Interviewer: The target is a retrotransposon gag domain-containing protein from Solanaceae: MHLDLELPEGYKLSKFEMFNGIGDPKTHLRMYCDKLVGVGRDERILMKLFLKSLTRKALSWYIEQDPRKWVEWVDTATDFMKRFEFNVENAPDWFYIQNLKKKPSESIQDYAIRWRFEVARARPSMEEFQMKDYFIRAQEPQYYDRMMLVVEKSFAEIIKLDERIEEGIKNGTIINLEAL

The starting minibinder is: SKKDLLQFIKDFWEEFERRRKAGATYKELAELFKDFQDEFLDQGDFTRKELKEFFKLKEKVVEILRELYEEEKKRQ

Modelled complex:
């Protein structure tokens, strides 16, 4: 009775429309939302029915989450994407992370965002201390020496320091040793 | 030629409950359900009644598994 009210009329289930934790989560979300286009405007229904689309590792992931952290559909979809966006087979290793450098045209903030994205999907997974160590090691030499003095600071504080060092090099208050 | 899926759902629930009462862990019960779900989905061409009963079962199982997961996590 309850389930009748939750299934759209004409709803059909096929195994290939289920997500087992392998494959492209963006494609799955698109297919899931398209299947519910008649009710897709109601985010509560999207959140409630999402469980029905999951099997294997994806179902286990769902069960292990605290559902109270998902207030809106975007919260659920964002966490799902973060967990599954790049499968393990395409995950960066720590050698790749160690060599992930800031581009010349990239701000420190954009670099930190890109860096955190790659680290979040790296295998094996990393604790914050390891993240800070690898981030500092990835810096150009003119940043590296100064940042090692503050490795005990939070990642946000390290980014703030990195921004100050970059500004000081640009305005000449900090000497760029690479240029020598 | 299609398997009696309503009976398959009932048989699974009885086995799931038997193992749960016998003290099966979150991991063991989760794997049991995941294997059942794969076999169920392989049948294809479901009636609306079969889908209703399957999702009713899935919701009950997930609630039990979530509770068991949290209990085992707190003991550790």
């Amino acid at each position: 009775m309850h389930l009748d009210l939750e299934l759209p009329e004409g709803y059909k289930l096929s195994k290939f429309e289920m997500f087992n934790g392998i494959g492209d989560p963006k494609t799955h979300l698109r297919m899931y939302c398209d299947k519910l286009v008649g009710v897709g405007r109601d985010e509560r229904i999207l959140m409630k029915l999402f469980l029905k689309s999951l099997t294997r590792k994806a179902l286990s992931w769902y069960i292990e989450q605290d559902p109270r952290k998902w207030v809106e559909w975007v919260d659920t979809a964002t966490d799902f994407m973060k967990r599954f966006e790049f499968n393990v087979e395409n995950a960066p290793d720590w050698f790749y992370i160690q060599n992930l450098k800031k581009k010349p045209s990239e701000s420190i903030q954009d670099y930190a965002i890109r860096w955190r994205f790659e680290v979040a999907r790296a295998r094996p997974s990393m604790e914050e201390f390891q993240m800070k160590d690898y981030f500092i090691r990835a810096q150009e030499p003119q940043y590296y020496d100064r940042m090692m003095l503050v490795v005990e600071k939070s990642f946000a504080e390290i980014i703030k320091l990195d921004e100050r060092i970059e500004e000081g090099i640009k305005n000449g208050t900090i000497i760029n040793l690479e240029a020598l | 030629s299609k398997k009696d899926l309503l009976q398959f759902i009932k048989d699974f629930w009885e086995e799931f409950e038997r193992r749960r009462k016998a003290g099966a862990t979150y991991k063991e019960l989760a794997e049991l359900f995941k294997d059942f779900q794969d076999e169920f989905l392989d049948q294809g061409d479901f009636t609306r009644k079969e889908l209703k009963e399957f999702f009713k079962l899935k919701e009950k199982v997930v609630e039990i598994l979530r509770e068991l997961y949290e209990e085992e996590k707190k003991r550790q």

Every structure and outcome here is a computed prediction, untested by experiment.

The first candidate changes binder phenylalanine 55 to tyrosine. Phe55, in helix 3, rests against the target's Leu7, Leu13 and Lys52. Is this a gain-of-affinity substitution?

Designer: No, predicted affinity falls sharply, and the binder cannot be placed reliably on the target. The added hydroxyl may be awkward in this setting, but there are no contacts to confirm that. The starting design remains our template, the best design so far.

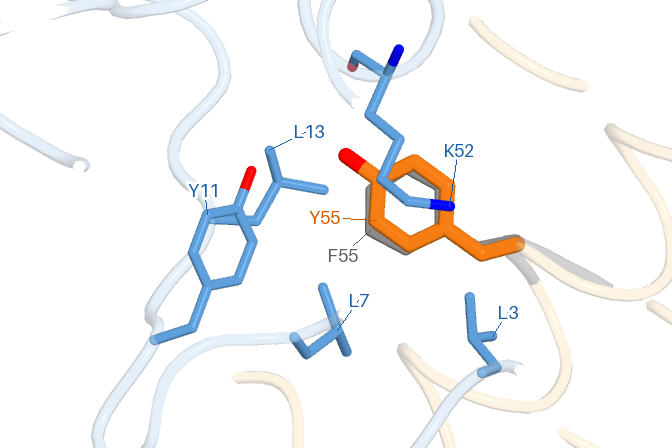
Phenylalanine 55 to tyrosine, overlaid on the earlier pose near target Leu7, Leu13 and Lys52, with the old side chain gray, the new one orange and target residues blue. Only one of the repeated predictions is pictured each time, with dashes for its possible hydrogen bonds; the description keeps to bonds found in a majority of the models.

Interviewer: The next candidate combines aspartate 35 to tyrosine, aspartate 42 to glutamate and arginine 66 to phenylalanine. The helix 2 aspartates form salt bridges with target Arg56 and Lys15, respectively. Arg66, in helix 3, hydrogen-bonds to the backbone of target Tyr62 and Ile63 and touches Pro67. Is the interaction likely to be reinforced?

Designer: No, likely badly undermined, with no dependable binding mode. The aromatic replacements cannot reproduce Asp35's charge or Arg66's hydrogen bonds, though no single substitution can be blamed.

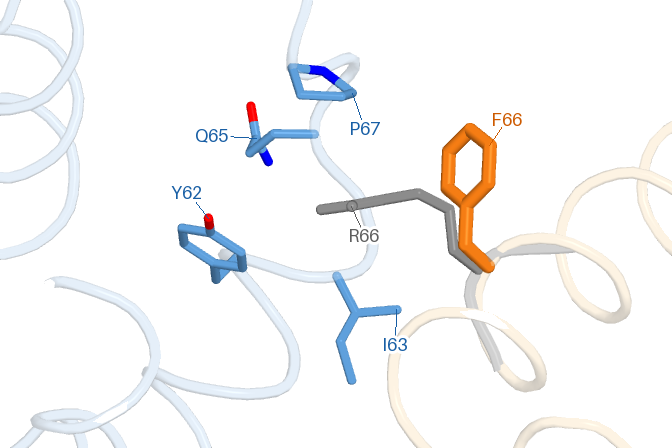
Arginine 66 to phenylalanine, overlaid on the earlier pose near target Tyr62, Ile63 and Pro67.

Interviewer: In helix 2, Lys34 lies against target Arg56, makes a backbone hydrogen bond to it, and also bonds to target Ser60. How does lysine 34 to leucine change affinity?

Designer: It probably raises it, and this becomes the template. Leu34 keeps both Arg56 contacts and trades the Ser60 bond for contact with target Leu59. Covering that hydrophobic side chain plausibly outweighs the lost bond, even though binder Val62 also leaves target Leu51.

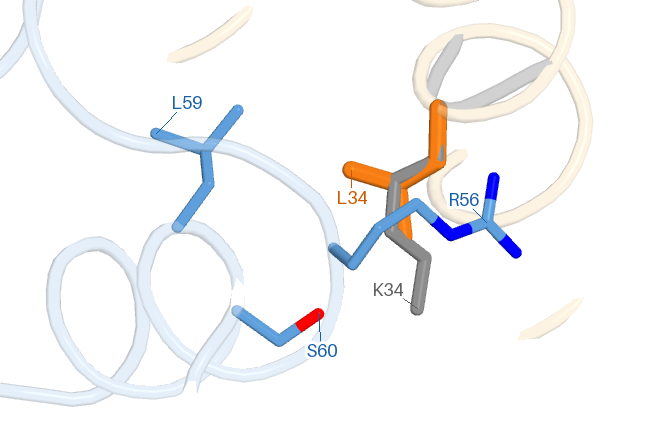
Lysine 34 to leucine near target Arg56, Leu59 and Ser60, with the old binder overlaid on the new pose.

Interviewer: In this template, Phe55 touches target Leu7, Tyr11, Leu13 and Lys52. Is phenylalanine 55 to tyrosine a gain-of-affinity substitution here?

Designer: Yes, predicted affinity improves, and Tyr55 is carried forward. The binder shifts, setting the ring against target Leu13, Phe16 and Lys52. Tyr55 hydrogen-bonds to Phe16's backbone and, through its own backbone, to Lys52. Binder Phe46 and Leu51 gain contact with target Lys15, while Leu41 and Asp42 lose it. The shifted pose seems to give the hydroxyl a partner. Only Leu34 separates this candidate from the first, so a substitution's effect can depend on the rest of the sequence.

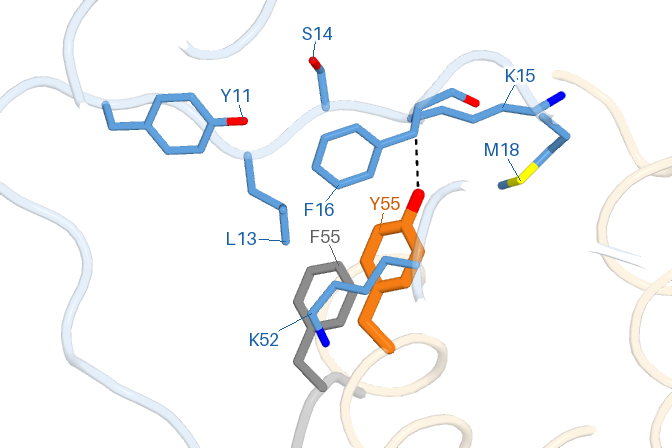
Phenylalanine 55 to tyrosine among target Leu13, Lys15, Phe16 and Lys52.

Interviewer: Lys58, in helix 3, hydrogen-bonds to the backbone of target Leu51, Lys52 and Leu54 and leans on Leu59. Is lysine 58 to tyrosine likely to reinforce the interaction?

Designer: No, it likely undermines it severely. Tyr58 keeps most contacts but loses the bond to Lys52, and among other rearrangements binder Leu34 loses its bond to target Arg56. Lysine's charged amine can serve three backbone carbonyls at once, which a hydroxyl probably cannot match.

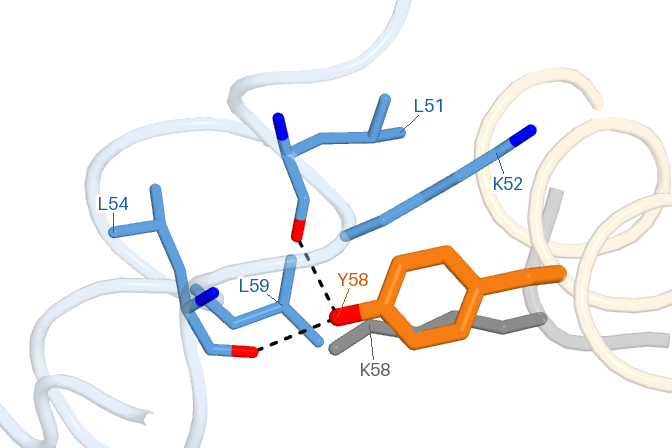
Lysine 58 to tyrosine beside target Leu51, Lys52, Leu54 and Leu59.

Interviewer: Leu41, in helix 2, touches target Met18. How does leucine 41 to tyrosine change affinity?

Designer: It probably leaves it about the same, so the template stays. Tyr41 keeps Met18, reaches target Lys15 and bonds to the Phe16 backbone, while binder Gln37 gains contacts too. These additions may only repay the cost of stripping water from polar groups.

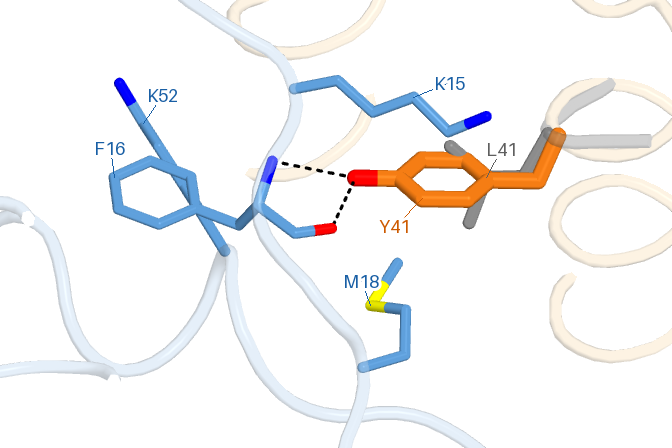
Leucine 41 to tyrosine near target Lys15, Phe16 and Met18, with the old binder overlaid on the new pose.

Interviewer: Next come tyrosine 26 to valine, phenylalanine 33 to histidine and arginine 66 to tryptophan. In helix 2, Tyr26 covers target Ile63 and hydrogen-bonds to Glu64, and Phe33 meets target Leu59. Arg66 still holds the target backbone at Tyr62 and Ile63. Does this set gain affinity?

Designer: No, modelled affinity drops steeply, and no trustworthy complex emerges. Valine is short, histidine is more polar than phenylalanine, and tryptophan lacks arginine's several hydrogen bond donors. Any of these could contribute.

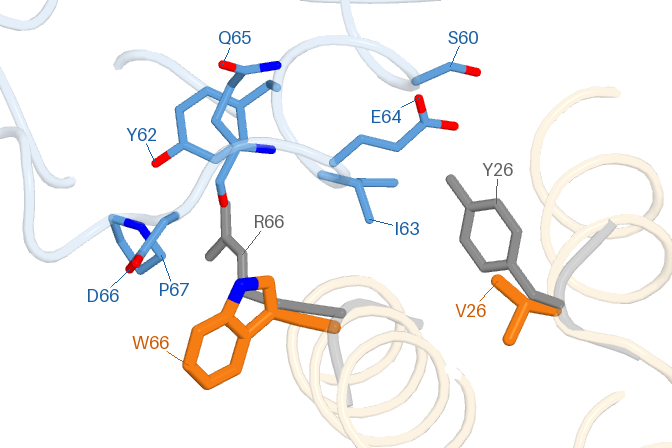
Arginine 66 to tryptophan and tyrosine 26 to valine, overlaid on the earlier pose near target Tyr62, Ile63, Glu64 and Pro67.

Interviewer: The binder's own Leu51, in helix 3, sits against target Ser14 and Lys15. Is the interaction likely to be reinforced by leucine 51 to phenylalanine?

Designer: No, likely greatly undermined. Phe51 keeps Lys15 and loses Ser14. The rigid ring may fit this loop poorly, but so small a contact change hardly explains the drop.

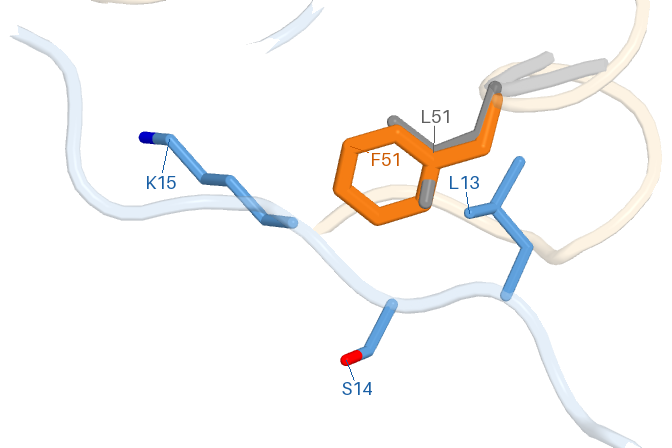
Leucine 51 to phenylalanine beside target Leu13, Ser14 and Lys15.

Interviewer: Asp38, in helix 2, lies against target Arg56 and forms a salt bridge with it. How does aspartate 38 to leucine change affinity?

Designer: It probably lowers it a great deal, and the binder's position becomes uncertain. Leucine cannot pair with arginine's positive charge, which suggests that this salt bridge is an anchor.

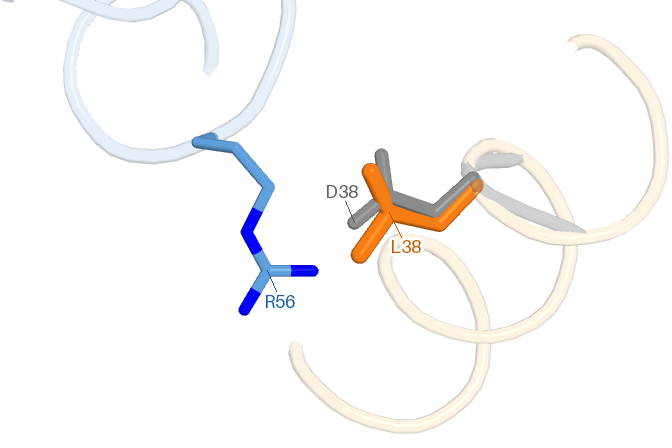
Aspartate 38 to leucine, overlaid on the earlier pose beside target Arg56.

Interviewer: Another candidate joins phenylalanine 33 to methionine, aspartate 38 to tyrosine and glutamate 59 to histidine. Phe33 touches target Leu59, Asp38 pairs with target Arg56, and Glu59, in helix 3, just grazes target Lys52. Is there a gain in affinity?

Designer: No, predicted affinity is much reduced, with no convincing placement. Losing the charge at position 38 is again a plausible cause, although the other two substitutions may share the blame.

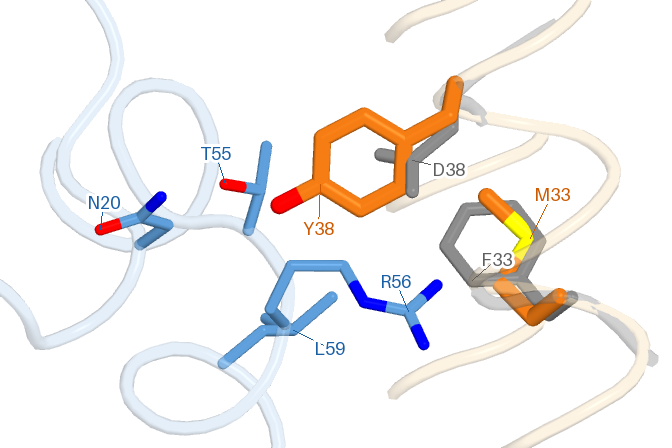
Aspartate 38 to tyrosine and phenylalanine 33 to methionine, overlaid on the earlier pose near target Thr55, Arg56 and Leu59.

Interviewer: Tyr55 nestles among target Leu13, Phe16 and Lys52, hydrogen-bonding to the latter two. Is tyrosine 55 to methionine likely to reinforce the interaction?

Designer: No, it likely weakens it greatly, and the modelled complex is unreliable. Methionine is hydrophobic but has neither the flat ring nor the hydroxyl, and this pose appears to use both.

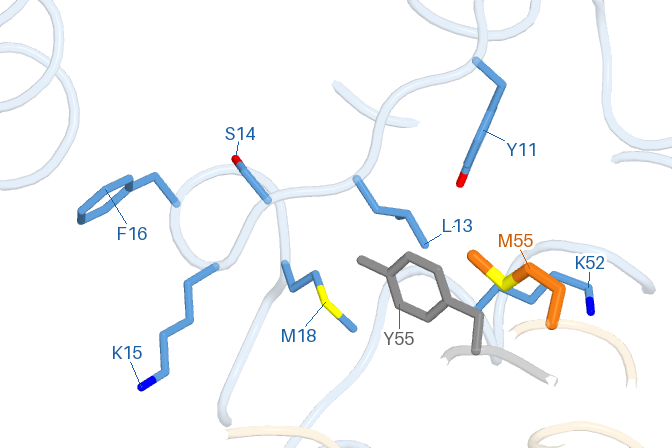
Tyrosine 55 to methionine near target Leu13, Phe16 and Lys52.

Interviewer: Starting from those same contacts, how does tyrosine 55 to isoleucine change affinity?

Designer: It probably lowers it sharply too, again without a settled pose. Short, branched isoleucine cannot replace the bond to target Phe16, so hydrophobicity alone seems insufficient. The template keeps Tyr55.

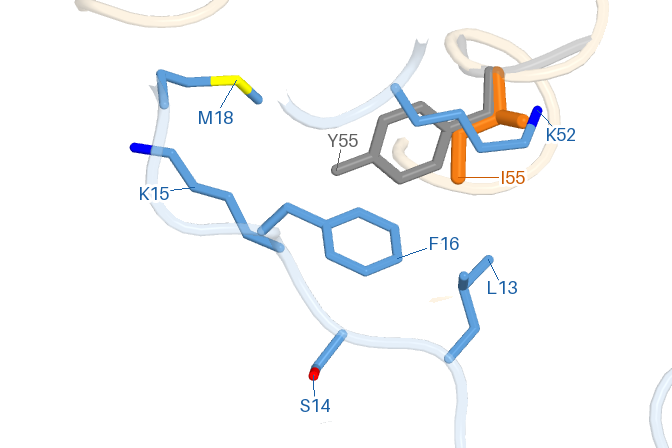
Tyrosine 55 to isoleucine, overlaid on the earlier pose near target Leu13, Phe16 and Lys52.

Interviewer: Now take glutamine 37 to glutamate, arginine 48 to glutamate and phenylalanine 54 to tyrosine. Gln37, in helix 2, touches target Thr55. In helix 3, Arg48 sits near the similarly charged target Lys12, and Phe54 has no lasting target contact. Are these gain-of-affinity substitutions?

Designer: Yes, together they improve predicted affinity, and all three enter the template. Glu37 still meets Thr55, Glu48 only brushes Lys12, and Tyr54 skims target Met18. Relief of repulsion near Lys12 is a reasonable guess, but no candidate separates the three effects.

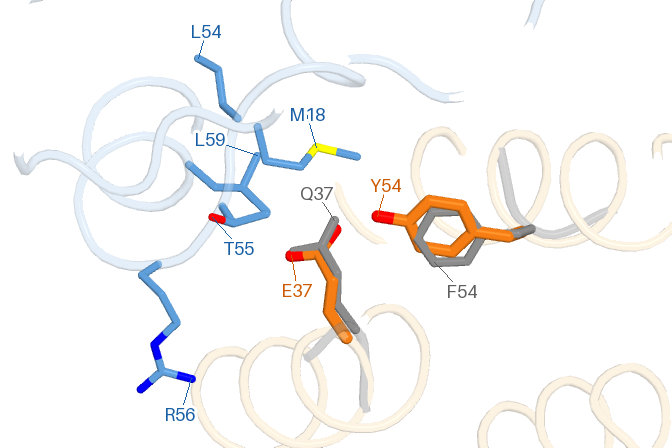
Glutamine 37 to glutamate and phenylalanine 54 to tyrosine near target Met18, Thr55 and Arg56.

Interviewer: Asp35, in helix 2, also forms a salt bridge with target Arg56. Is the interaction likely to be reinforced by aspartate 35 to asparagine?

Designer: No, likely left as is, and Asp35 stays. Asn35 hydrogen-bonds to Arg56 instead. A neutral partner may suffice while binder Asp38 supplies the charge.

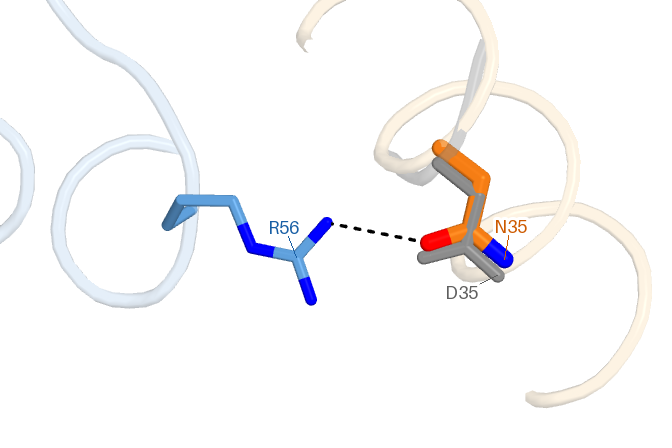
Aspartate 35 to asparagine beside target Arg56.

Interviewer: Phe46, in the loop between helices 2 and 3, rests on target Lys15. How does phenylalanine 46 to glutamate change affinity?

Designer: It probably leaves it much the same, so Phe46 stays. Glu46 keeps the contact and adds a salt bridge to Lys15, and binder Glu31 pairs with target Arg56. Losses elsewhere may cancel that, including binder Glu59's salt bridge to target Lys48 and Tyr55's backbone bond to target Lys52.

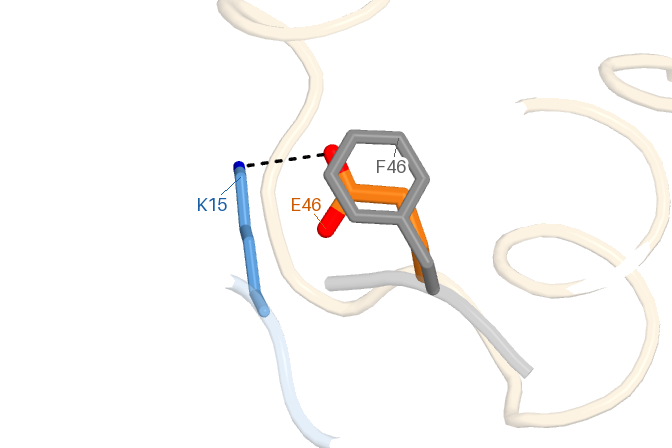
Phenylalanine 46 to glutamate beside target Lys15.

Interviewer: Lys49, in helix 3, makes no consistent contact with the target. Is lysine 49 to glutamate a gain-of-affinity substitution?

Designer: No, predicted affinity is essentially unchanged, and the template stands. Glu49 finds no partner either, so its charge is probably too remote to matter.

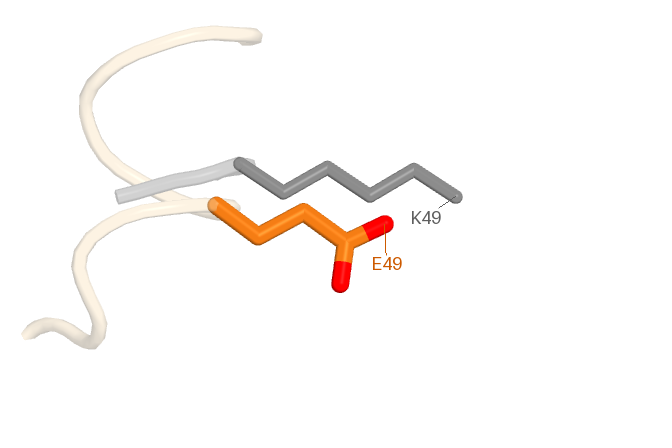
Lysine 49 to glutamate, with no target residue close enough to draw.

Interviewer: Which design comes out best overall?

Designer: The one carrying Leu34, Glu37, Glu48, Tyr54 and Tyr55. It is predicted to bind far better than the starting design, with a confidently modelled interface. Its sequence is: SKKDLLQFIKDFWEEFERRRKAGATYKELAELFLDFEDEFLDQGDFTEKELKEYYKLKEKVVEILRELYEEEKKRQ

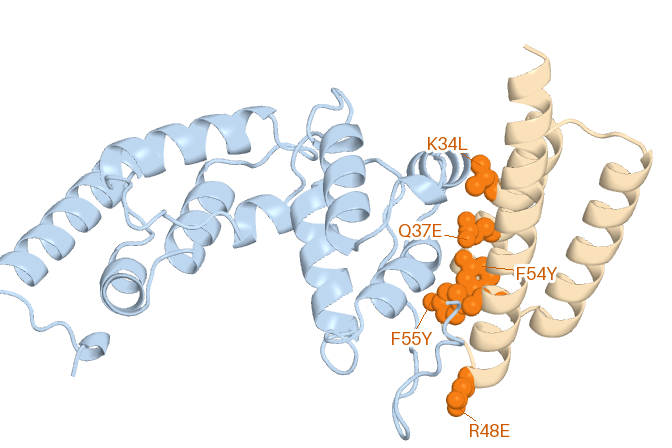
The whole final complex, with the target pale blue, the binder pale orange and side chains that differ from the start as orange spheres.

Interviewer: What does this target want from a binder?

Designer: The predictions favor hydrogen bond donors for the target's backbone: binder Tyr55 for Phe16, Lys58 for Leu51 and Leu54, and probably Arg66 for Tyr62, Ile63 and Gln65, though Arg66 changes only in combinations. They favor leucine at 34 against target Leu59, and Tyr55 helps only with that leucine present. Binder Phe33 also covers Leu59, while Tyr26, Val62 and Leu65 surround target Ile63.

For charge, they favor aspartate at 38 facing target Arg56, and perhaps no positive residue near target Lys12. Positions 35, 41, 46 and 49 tolerate the single substitutions tried, without benefit. They argue against aromatic rings at binder positions 51 and 58, methionine or isoleucine at 55, and losing the acid at 38.